# Sequence changes in a minibinder against the TonB C-terminal domain

The target is the TonB protein C-terminal domain from Sphingobacteriaceae.

Target sequence: MKFTVIGGLSFVLCMITASFPGYATEQAPDRLVIGGDTLLLHALPLEQWKERNQWDKPFFPDSLLEINTGCWRGYIAYWEVIDNRLYLTDIYNCDRSAKTELDVLFPGKVQDNRVYADWFSDTVTTYNGELIYYEHSGFSAIYEHEWELVFAEGHKISEKYFDNSLSKNTPVIMWDGHDLIPMIDSLINWSTLPPVEEELKVVLWVETDEQGRLDSIHFERSESDPFNREAVRVLGLVTHRLPIIYKRGRFLPKIFAVPFVFTPEKQRRFRSVANITSEDYLAVK

Starting binder sequence: MSVDEFLDAFRDIGKYFGIDPELLEELVEKLREMVEDFMEERGLEEFDEILDSPKAMFQFPREFAKVIQSAPQEVRDKLREIAESNIHVIDFFR

Predicted starting complex, target first:
């Protein structure tokens, strides 16, 4: 993040999220093989095993450990489901340059180069396909194909598939906001606003419903304040450009923070181009 | 981004989620103190220098988290709700 300018709201949200366990940087997932397909496993059965067995040391010596911000646990494990049973097949270090011997960790329990995961009971998510949506707040990634699996003492007792890409009329957008901010600035009627003497920020909190449609707009400033009134007007022109998040066959209700930043420099600049239509501006950009 | 802009962004989020105004301002002042101490200890003159320093960016979230975890439970519950919310900010690269 050396020369990237990040917005204040985005940065604060990242800091708040990172302050609570389980919401930090997305971790490299374990791998799960079912029916010849390799899925990304959103669960850590060996962490449950470690806790159950009071195991408090790494699986690799320091020279092979290769810990990084995306792999704090020091390993990536491979799993396979055979006849509805979950088996551990491999434990690699984070860059997969080395693997540990299962016989050392599971003496007397390795059969056909596998360990039955009889300690594992949980409901888990697995996924594969294209990455459709990503947010820096950890486990907010959405992949094309998603499976919900239920394990009871290592036995897979149910599975349910979700196609996150099947809606032909539902846009799934990887959010970066890059094009929307310049569009907002160009749509503001700068000449109708009071003189801007110092930077003024109006944040609109936009909530969507379970169909991905605008539900409500919240703001702190007076409804009659000319900057707030203009921000609400411009938001109405660009609501169709807000990301729509679709997962498990439905739209996810979302909260969007939409900052409108008014500066003396912007007001001077956009007044000097007042005869350029918004259509002309958008075409150039 | 200045220290004041960072703290104002924190206020905006806290207000939206209904954190008690008095407790929010107490937390904001603790955050100001932490940020100012953090910058002084590292010889940083402007807040944006934190974002440009890989070393500072590894350290700052930990110091921020300490202040968050020092807040009353009522405030921490709201901040956890914020962390669990699926908020999308349309200023990511400003």
């Amino acid at each position: 993040m050396k020369f990237t300018v990040i917005g204040g709201l985005s940065f604060v949200l990242c800091m708040i999220t990172a302050s609570f366990p389980g919401y930090a940087t997305e971790q490299a997932p374990d791998r799960l093989v079912i029916g010849g397909d390799t899925l990304l496993l959103h669960a850590l059965p060996l962490e449950q095993w470690k806790e159950r067995n009071q195991w408090d040391k790494p699986f690799f010596p320091d020279s092979l450990l290769e810990i990084n911000t995306g792999c704090w646990r020091g390993y990536i494990a491979y799993w396979e489901v055979i006849d509805n049973r979950l088996y551990l097949t491999d434990i690699y270090n984070c860059d997969r340059s080395a693997k540990t011997e299962l016989d050392v960790l599971f003496p007397g329990k390795v059969q056909d180069n596998r360990v039955y995961a009889d300690w594992f009971s949980d409901t888990v998510t697995t996924y594969n396909g294209e990455l459709i949506y990503y947010e820096h707040s950890g486990f907010s990634a959405i992949y094309e194909h998603e499976w919900e699996l239920v394990f009871a003492e290592g036995h897979k007792i149910s599975e349910k598939y979700f196609d996150n890409s099947l809606s032909k009329n539902t846009p799934v957008i990887m959010w970066d906001g890059h094009d929307l901010i310049p569009m907002i600035d160009s749509l503001i009627n700068w000449s109708t606003l009071p003189p801007v003497e110092e930077e003024l920020k109006v944040v609109l909190w936009v909530e969507t419903d379970e169909q991905g449609r605008l539900d409500s707009i919240h703001f702190e400033r007076s409804e009659s304040d000319p900057f707030n009134r203009e921000a609400v007007r411009v938001l109405g022109l660009v609501t169709h450009r807000l990301p729509i998040i679709y997962k498990r066959g439905r739209f996810l209700p979302k909260i969007f923070a939409v900052p409108f930043v008014f500066t003396p420099e912007k007001q001077r600049r956009f007044r000097s181009v007042a005869n350029i239509t918004s259509e002309d501006y958008l075409a150039v950009k | 981004m200045s220290v004041d802009e960072f703290l104002d962004a924190f206020r905006d989020i806290g207000k939206y989620f209904g954190i008690d105004p008095e407790l929010l301002e107490e937390l904001v002042e603790k955050l100001r103190e932490m940020v100012e101490d953090f910058m002084e200890e590292r010889g940083l003159e402007e807040f944006d220098e934190i974002l440009d320093s890989p070393k500072a960016m590894f350290q700052f979230p930990r110091e921020f988290a300490k202040v968050i975890q020092s807040a009353p439970q009522e405030v921490r519950d709201k901040l956890r709700e914020i962390a669990e919310s699926n908020i999308h900010v349309i200023d990511f690269f400003r």

All structures and outcomes here are computed rather than measured, with the effect of each change inferred from the predicted interface.

## Y16K and F17M

The Y16K/F17M variant is predicted to be a weaker binder than the starting design, which remains the parent sequence. In the binder's first helix, Tyr16 lies against target Trp205, His218 and Ile255 and hydrogen bonds to Glu207, while binder Phe17 grazes target Ile255. Neither Lys16 nor Met17 keeps a stable contact, and the binder docks differently. Flexible chains probably cannot replace the broad surface of the rings.

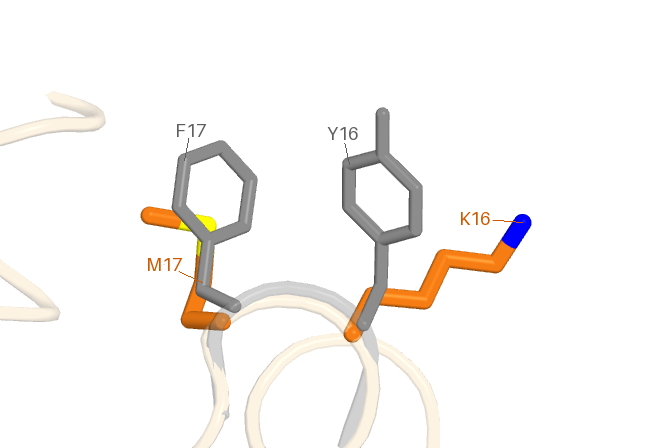
Y16K and F17M, with the old binder laid onto the new pose, old side chains in gray and new ones in orange; target residues, blue in close-ups, are too distant to be drawn here. Each close-up shows one of several predicted models, with close polar atoms joined by dashes; the text follows the consensus of the predictions, so the two can differ.

## D12F and R80K

D12F with R80K leaves the binder's predicted hold on the target looser than that of the parent sequence, and the pair is dropped. Phe12, in the first helix, removes a negative charge near target Glu220 and meets target Leu9, Val203 and Trp205. However, binder Ile13 loses Trp205, and binder Lys15 loses its salt bridge to Glu220. In the fifth helix, Lys80 rests on target Phe20 as arginine did. The new ring may cost its neighbors more than it adds.

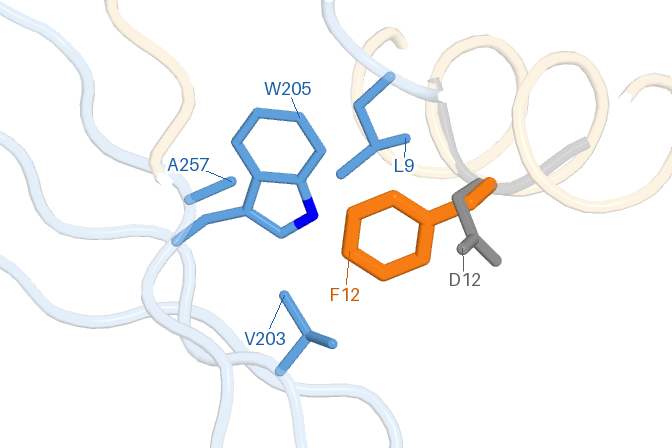
D12F near target Leu9, Val203 and Trp205, with the old binder laid onto the new pose.

## Y16Q and F17L

Carrying Y16Q and F17L, the binder is expected to attach less firmly, so the parent sequence stays. Neither new residue settles against the target, and the binder shifts, losing the Lys15 salt bridge and the contacts of its His88 with target Phe256 and, by hydrogen bond, Tyr133. This again suggests that the patch around target Trp205 favors an aromatic partner, although positions 16 and 17 are not tested separately.

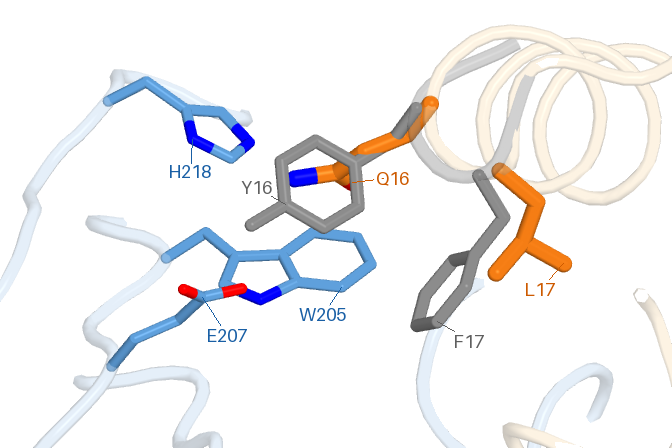
Y16Q and F17L near target Trp205, Glu207 and His218, with the old binder laid onto the new pose.

## R80K and H88E

The R80K/H88E variant is about the same as the parent sequence in predicted binding and is not kept. In the binder's C-terminal tail, Glu88 trades histidine's hydrogen bond to target Tyr133 for one to His136, while the backbone still pairs with target Ile255 and Ala257. Such pairing needs no particular side chain, which may explain the tolerance. Binder Lys80 again preserves the contact with target Phe20.

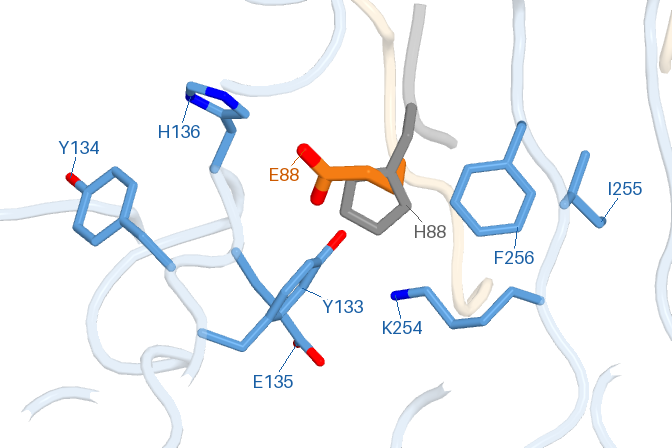
H88E among target Tyr133, His136, Lys254, Ile255 and Phe256.

## I13W and I87L

I13W with I87L loosens the modelled hold relative to the parent sequence, and neither is retained. The two binder isoleucines, one in the first helix and one in the tail, both touch target Leu13 and Trp205. Trp13 instead lies along target Val12, Leu13 and Ile16 and hydrogen bonds to the Leu9 backbone, while Leu87 keeps only target Ile255. The tail also loses a backbone bond to target Ala257. The altered shapes plausibly fit this shared space poorly.

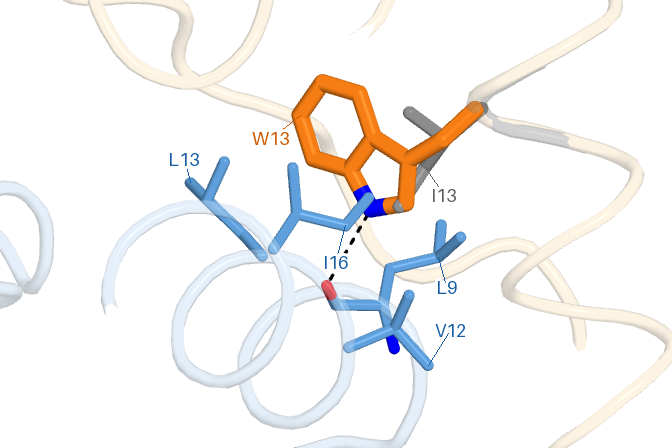
I13W beside target Leu9, Val12, Leu13 and Ile16, with the old binder laid onto the new pose.

## F60P

Carrying F60P, the binder is predicted to attach far less firmly than the parent sequence, and the change is discarded. Phe60, in the fourth helix, covers target Phe11 and Met15. With proline there, the binder cannot be placed reliably on the target. Proline removes the ring and lacks the backbone hydrogen a helix needs, so both packing and fold may suffer.

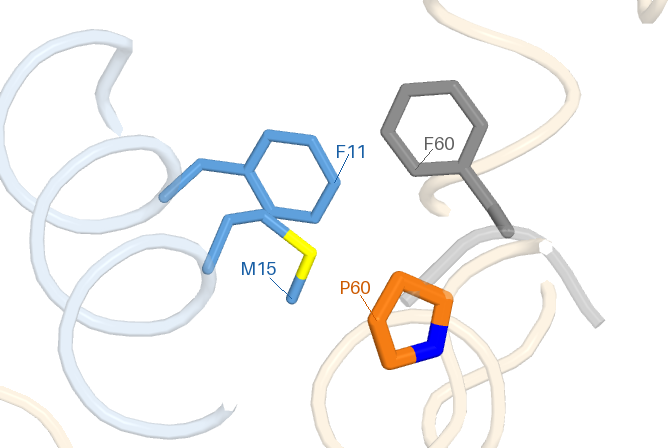
F60P beside target Phe11 and Met15, with the variant laid onto the earlier design's pose.

## I87V

The I87V variant is computed to be a stronger binder and becomes the parent sequence. Val87 keeps the tail's contacts with target Leu13, Trp205 and Ile255 and adds a backbone hydrogen bond to target Ser137. Binder Phe17 now settles on Ile255 as well. Valine is smaller than isoleucine but, unlike leucine, shares its branching next to the backbone, which may let the tail seat more closely.

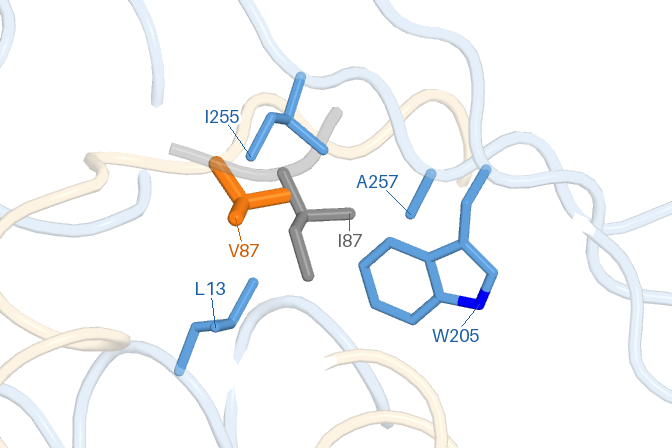
I87V among target Leu13, Trp205, Ile255 and Ala257.

## D12R and F93D

D12R with F93D leaves the predicted hold tighter than that of the parent sequence, and both are carried forward. Where binder Asp12 faced the like charge of target Glu220, Arg12 forms a salt bridge, taking over from binder Lys15. It also runs along target Leu9 and Val203 and hydrogen bonds to the Lys201 backbone. In the tail, Asp93 hydrogen bonds to target His178, whereas phenylalanine had no lasting partner. Arginine offers a complementary charge that Phe12 lacked, though its share of the gain is not isolated.

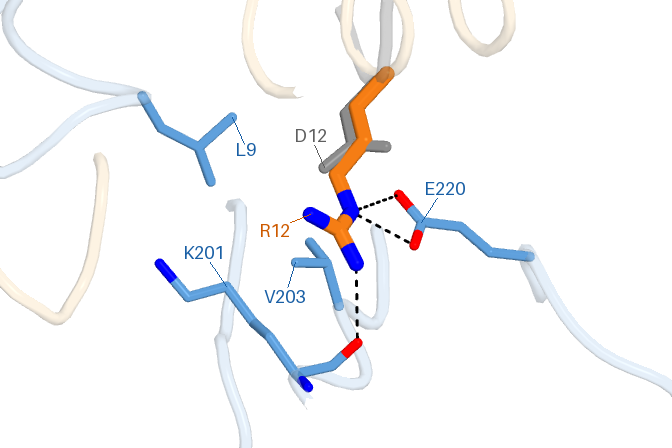
D12R with target Leu9, Lys201, Val203 and Glu220.

## A9P and F58W

Carrying A9P and F58W, the binder is expected to attach more firmly, and this variant becomes the parent sequence. Pro9, in the first helix, touches target Gly8, Leu9 and Val12 just as alanine did. In the fourth helix, Trp58 stays on target Lys57, Pro58 and Ile67, adding Asp56 and leaving Leu65 and Arg73. Nearby, binder Met57 gains target Asn68 and Thr69. The larger ring may seat this helix better against the target's loop, but either change could be responsible.

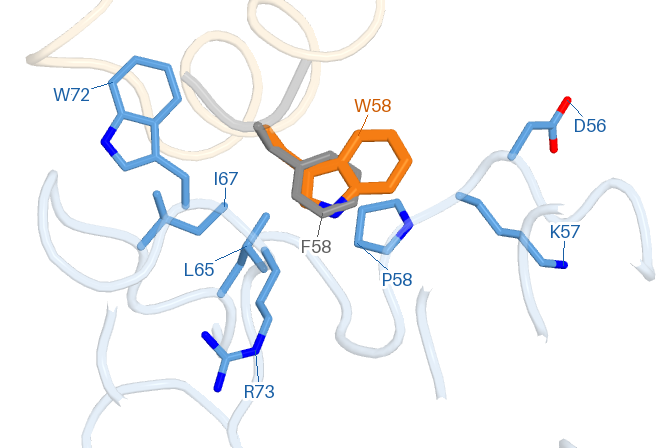
F58W beside target Asp56, Lys57, Pro58, Leu65, Ile67 and Arg73.

## W58I and R80L

The W58I/R80L variant is predicted to be a far weaker binder than the parent sequence and is set aside. Binder Ile58 reaches only target Leu65 and Ile67, giving up Asp56, Lys57 and Pro58. Binder Leu80 keeps arginine's contacts with target Phe20 and Tyr23. The contacts point to isoleucine being too small to span the loop, although the lost charge at position 80 may also matter.

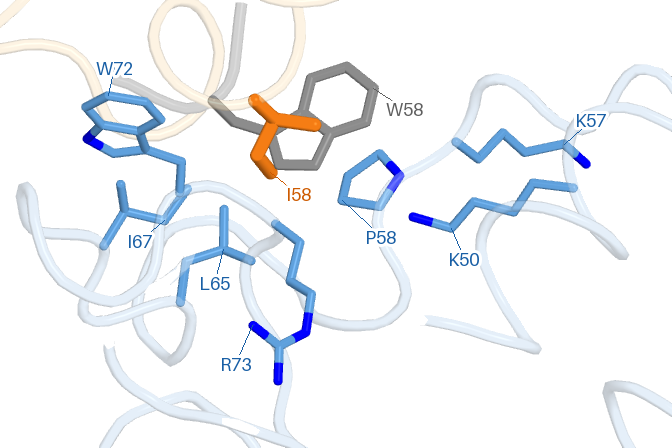
W58I beside target Lys57, Pro58, Leu65 and Ile67.

## F47Y and R94I

F47Y with R94I tightens the computed hold, and both join the parent sequence. In the third helix, Tyr47 exchanges phenylalanine's contact with target Phe11 for one with Ile6, hydrogen bonding to that residue's backbone, presumably through its added hydroxyl. At the binder's C-terminus, Arg94 only brushed target Gly177 and His178, whereas Ile94 makes a backbone hydrogen bond with target Leu9. Together the changes may secure the target's N-terminal segment.

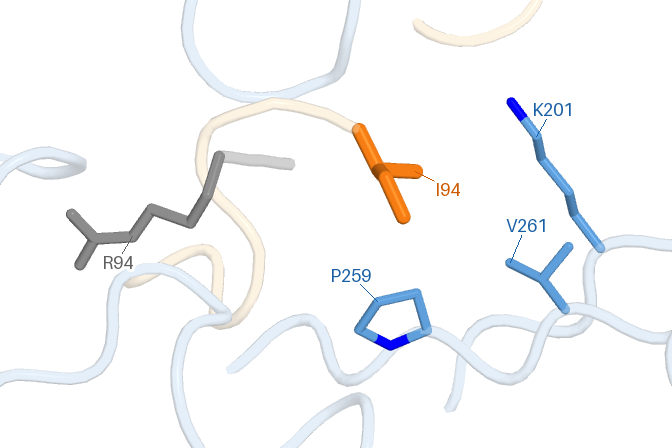
R94I with target Lys201, Pro259 and Val261, with the old binder laid onto the new pose.

## L51I and I94V

Carrying L51I and I94V, the binder is predicted to attach far less firmly, so the parent sequence stands. Position 51, in the third helix, moves from target Ile6 to Phe3. Binder Val94 loses the backbone bond to target Leu9 and only skims Gly7, and binder Met1 and Glu5 lose target Val5 and Gly8, respectively. Both changes are conservative, which suggests that the fit around the target's N-terminus is sensitive to shape.

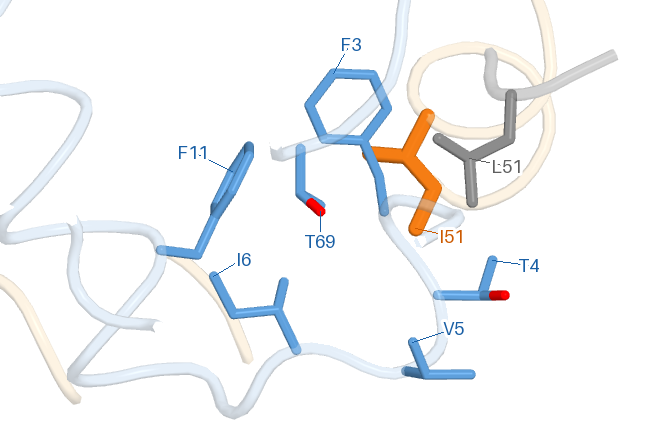
L51I near target Phe3, Val5, Ile6 and Phe11.

## E84N

The E84N variant shows little difference from the parent sequence in predicted binding and is not adopted. Glu84, in the fifth helix, leans on target Tyr23 and hydrogen bonds to it, while the shorter Asn84 hardly reaches it. That bond therefore appears to contribute little.

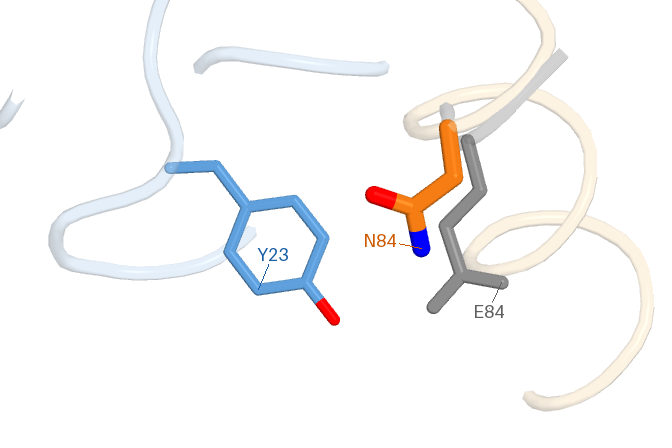
E84N next to target Tyr23.

## F10W and Q69D

F10W with Q69D leaves the modelled hold far looser than that of the parent sequence, and both are dropped. In the first helix, Phe10 sits on target Val12 and Ile16, whereas Trp10 meets target Met15 and hydrogen bonds to Ser19. In the fourth helix, Asp69 loses glutamine's hydrogen bond to the Ser19 backbone. The binder shifts, and its Phe6 leaves target Phe11. An oversized ring, a shortened and charged side chain, or both may upset the fit along this helix.

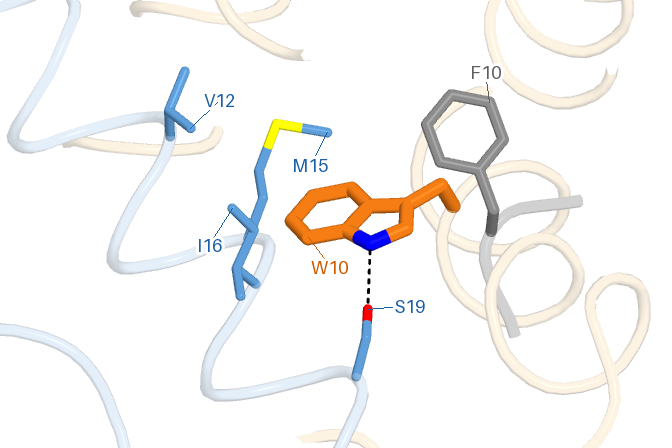
F10W beside target Val12, Met15, Ile16 and Ser19.

## P54I and H88F

Carrying P54I and H88F, the binder is expected to attach less firmly than the parent sequence, which is retained. In the fourth helix, Ile54 touches target Leu65 where proline touched Ile67. Binder Phe88 preserves the tail's packing and backbone pairing but cannot make the hydrogen bond that His88 now forms with target Glu135. Binder Glu5 and Tyr47 also lose their bonds to the target's N-terminal segment. A nonpolar ring beside glutamate may be unfavorable, or replacing proline may reposition the helix.

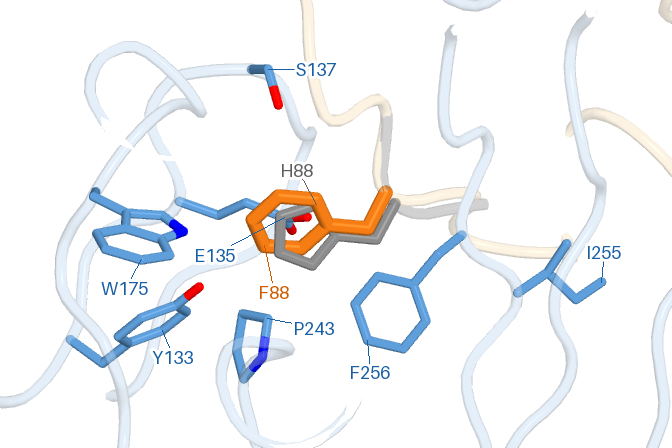
H88F among target Tyr133, Glu135, Pro243, Ile255 and Phe256.

## The design with I87V, D12R, F93D, A9P, F58W, F47Y and R94I

The best design carries these seven changes and is predicted, with a confidently modelled interface, to bind far more strongly than the start.

Final binder sequence: MSVDEFLDPFRRIGKYFGIDPELLEELVEKLREMVEDFMEERGLEEYDEILDSPKAMWQFPREFAKVIQSAPQEVRDKLREIAESNVHVIDFDI

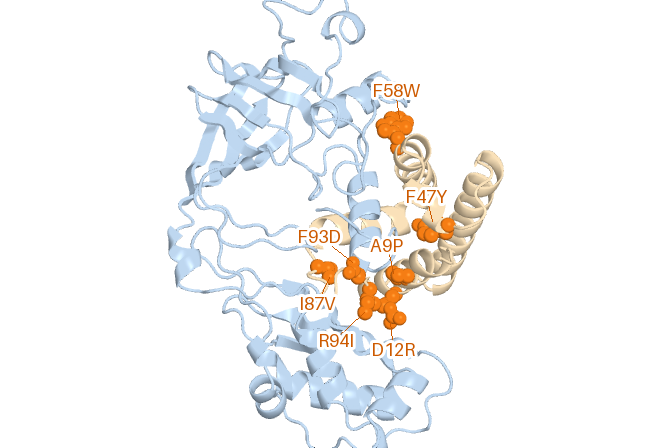
The final complex, with the target pale blue, the binder pale orange and side chains that differ from the start as orange spheres.

The predictions favor a hydrophobic cradle for the target helix from Leu9 to Ser19, built from binder Phe6, Phe10, Ile13, Phe60 and Phe64 and edged by Gln69. Against the target strands bearing Trp205 and Glu220, they favor aromatic residues at binder positions 16 and 17, a long positive side chain at 12 and a small branched one at 87. A broad ring at binder position 58 suits the target loop around Pro58, and binder Tyr47, Leu51 and Ile94 suit the target's N-terminal segment. The tail pairs its backbone with target Ile255 and Ala257, apparently best with a polar side chain at 88, while position 84 tolerates a shorter residue.

The predictions disfavor proline at binder position 60. They also weigh against tryptophan at 10 or 13, phenylalanine at 12 or 88, losing the rings at 16, 17 or 58, and reshaping 51, 54 or 94. Only I87V, F60P and E84N are tested alone, so the other preferences are inferences from paired changes and modelled contacts.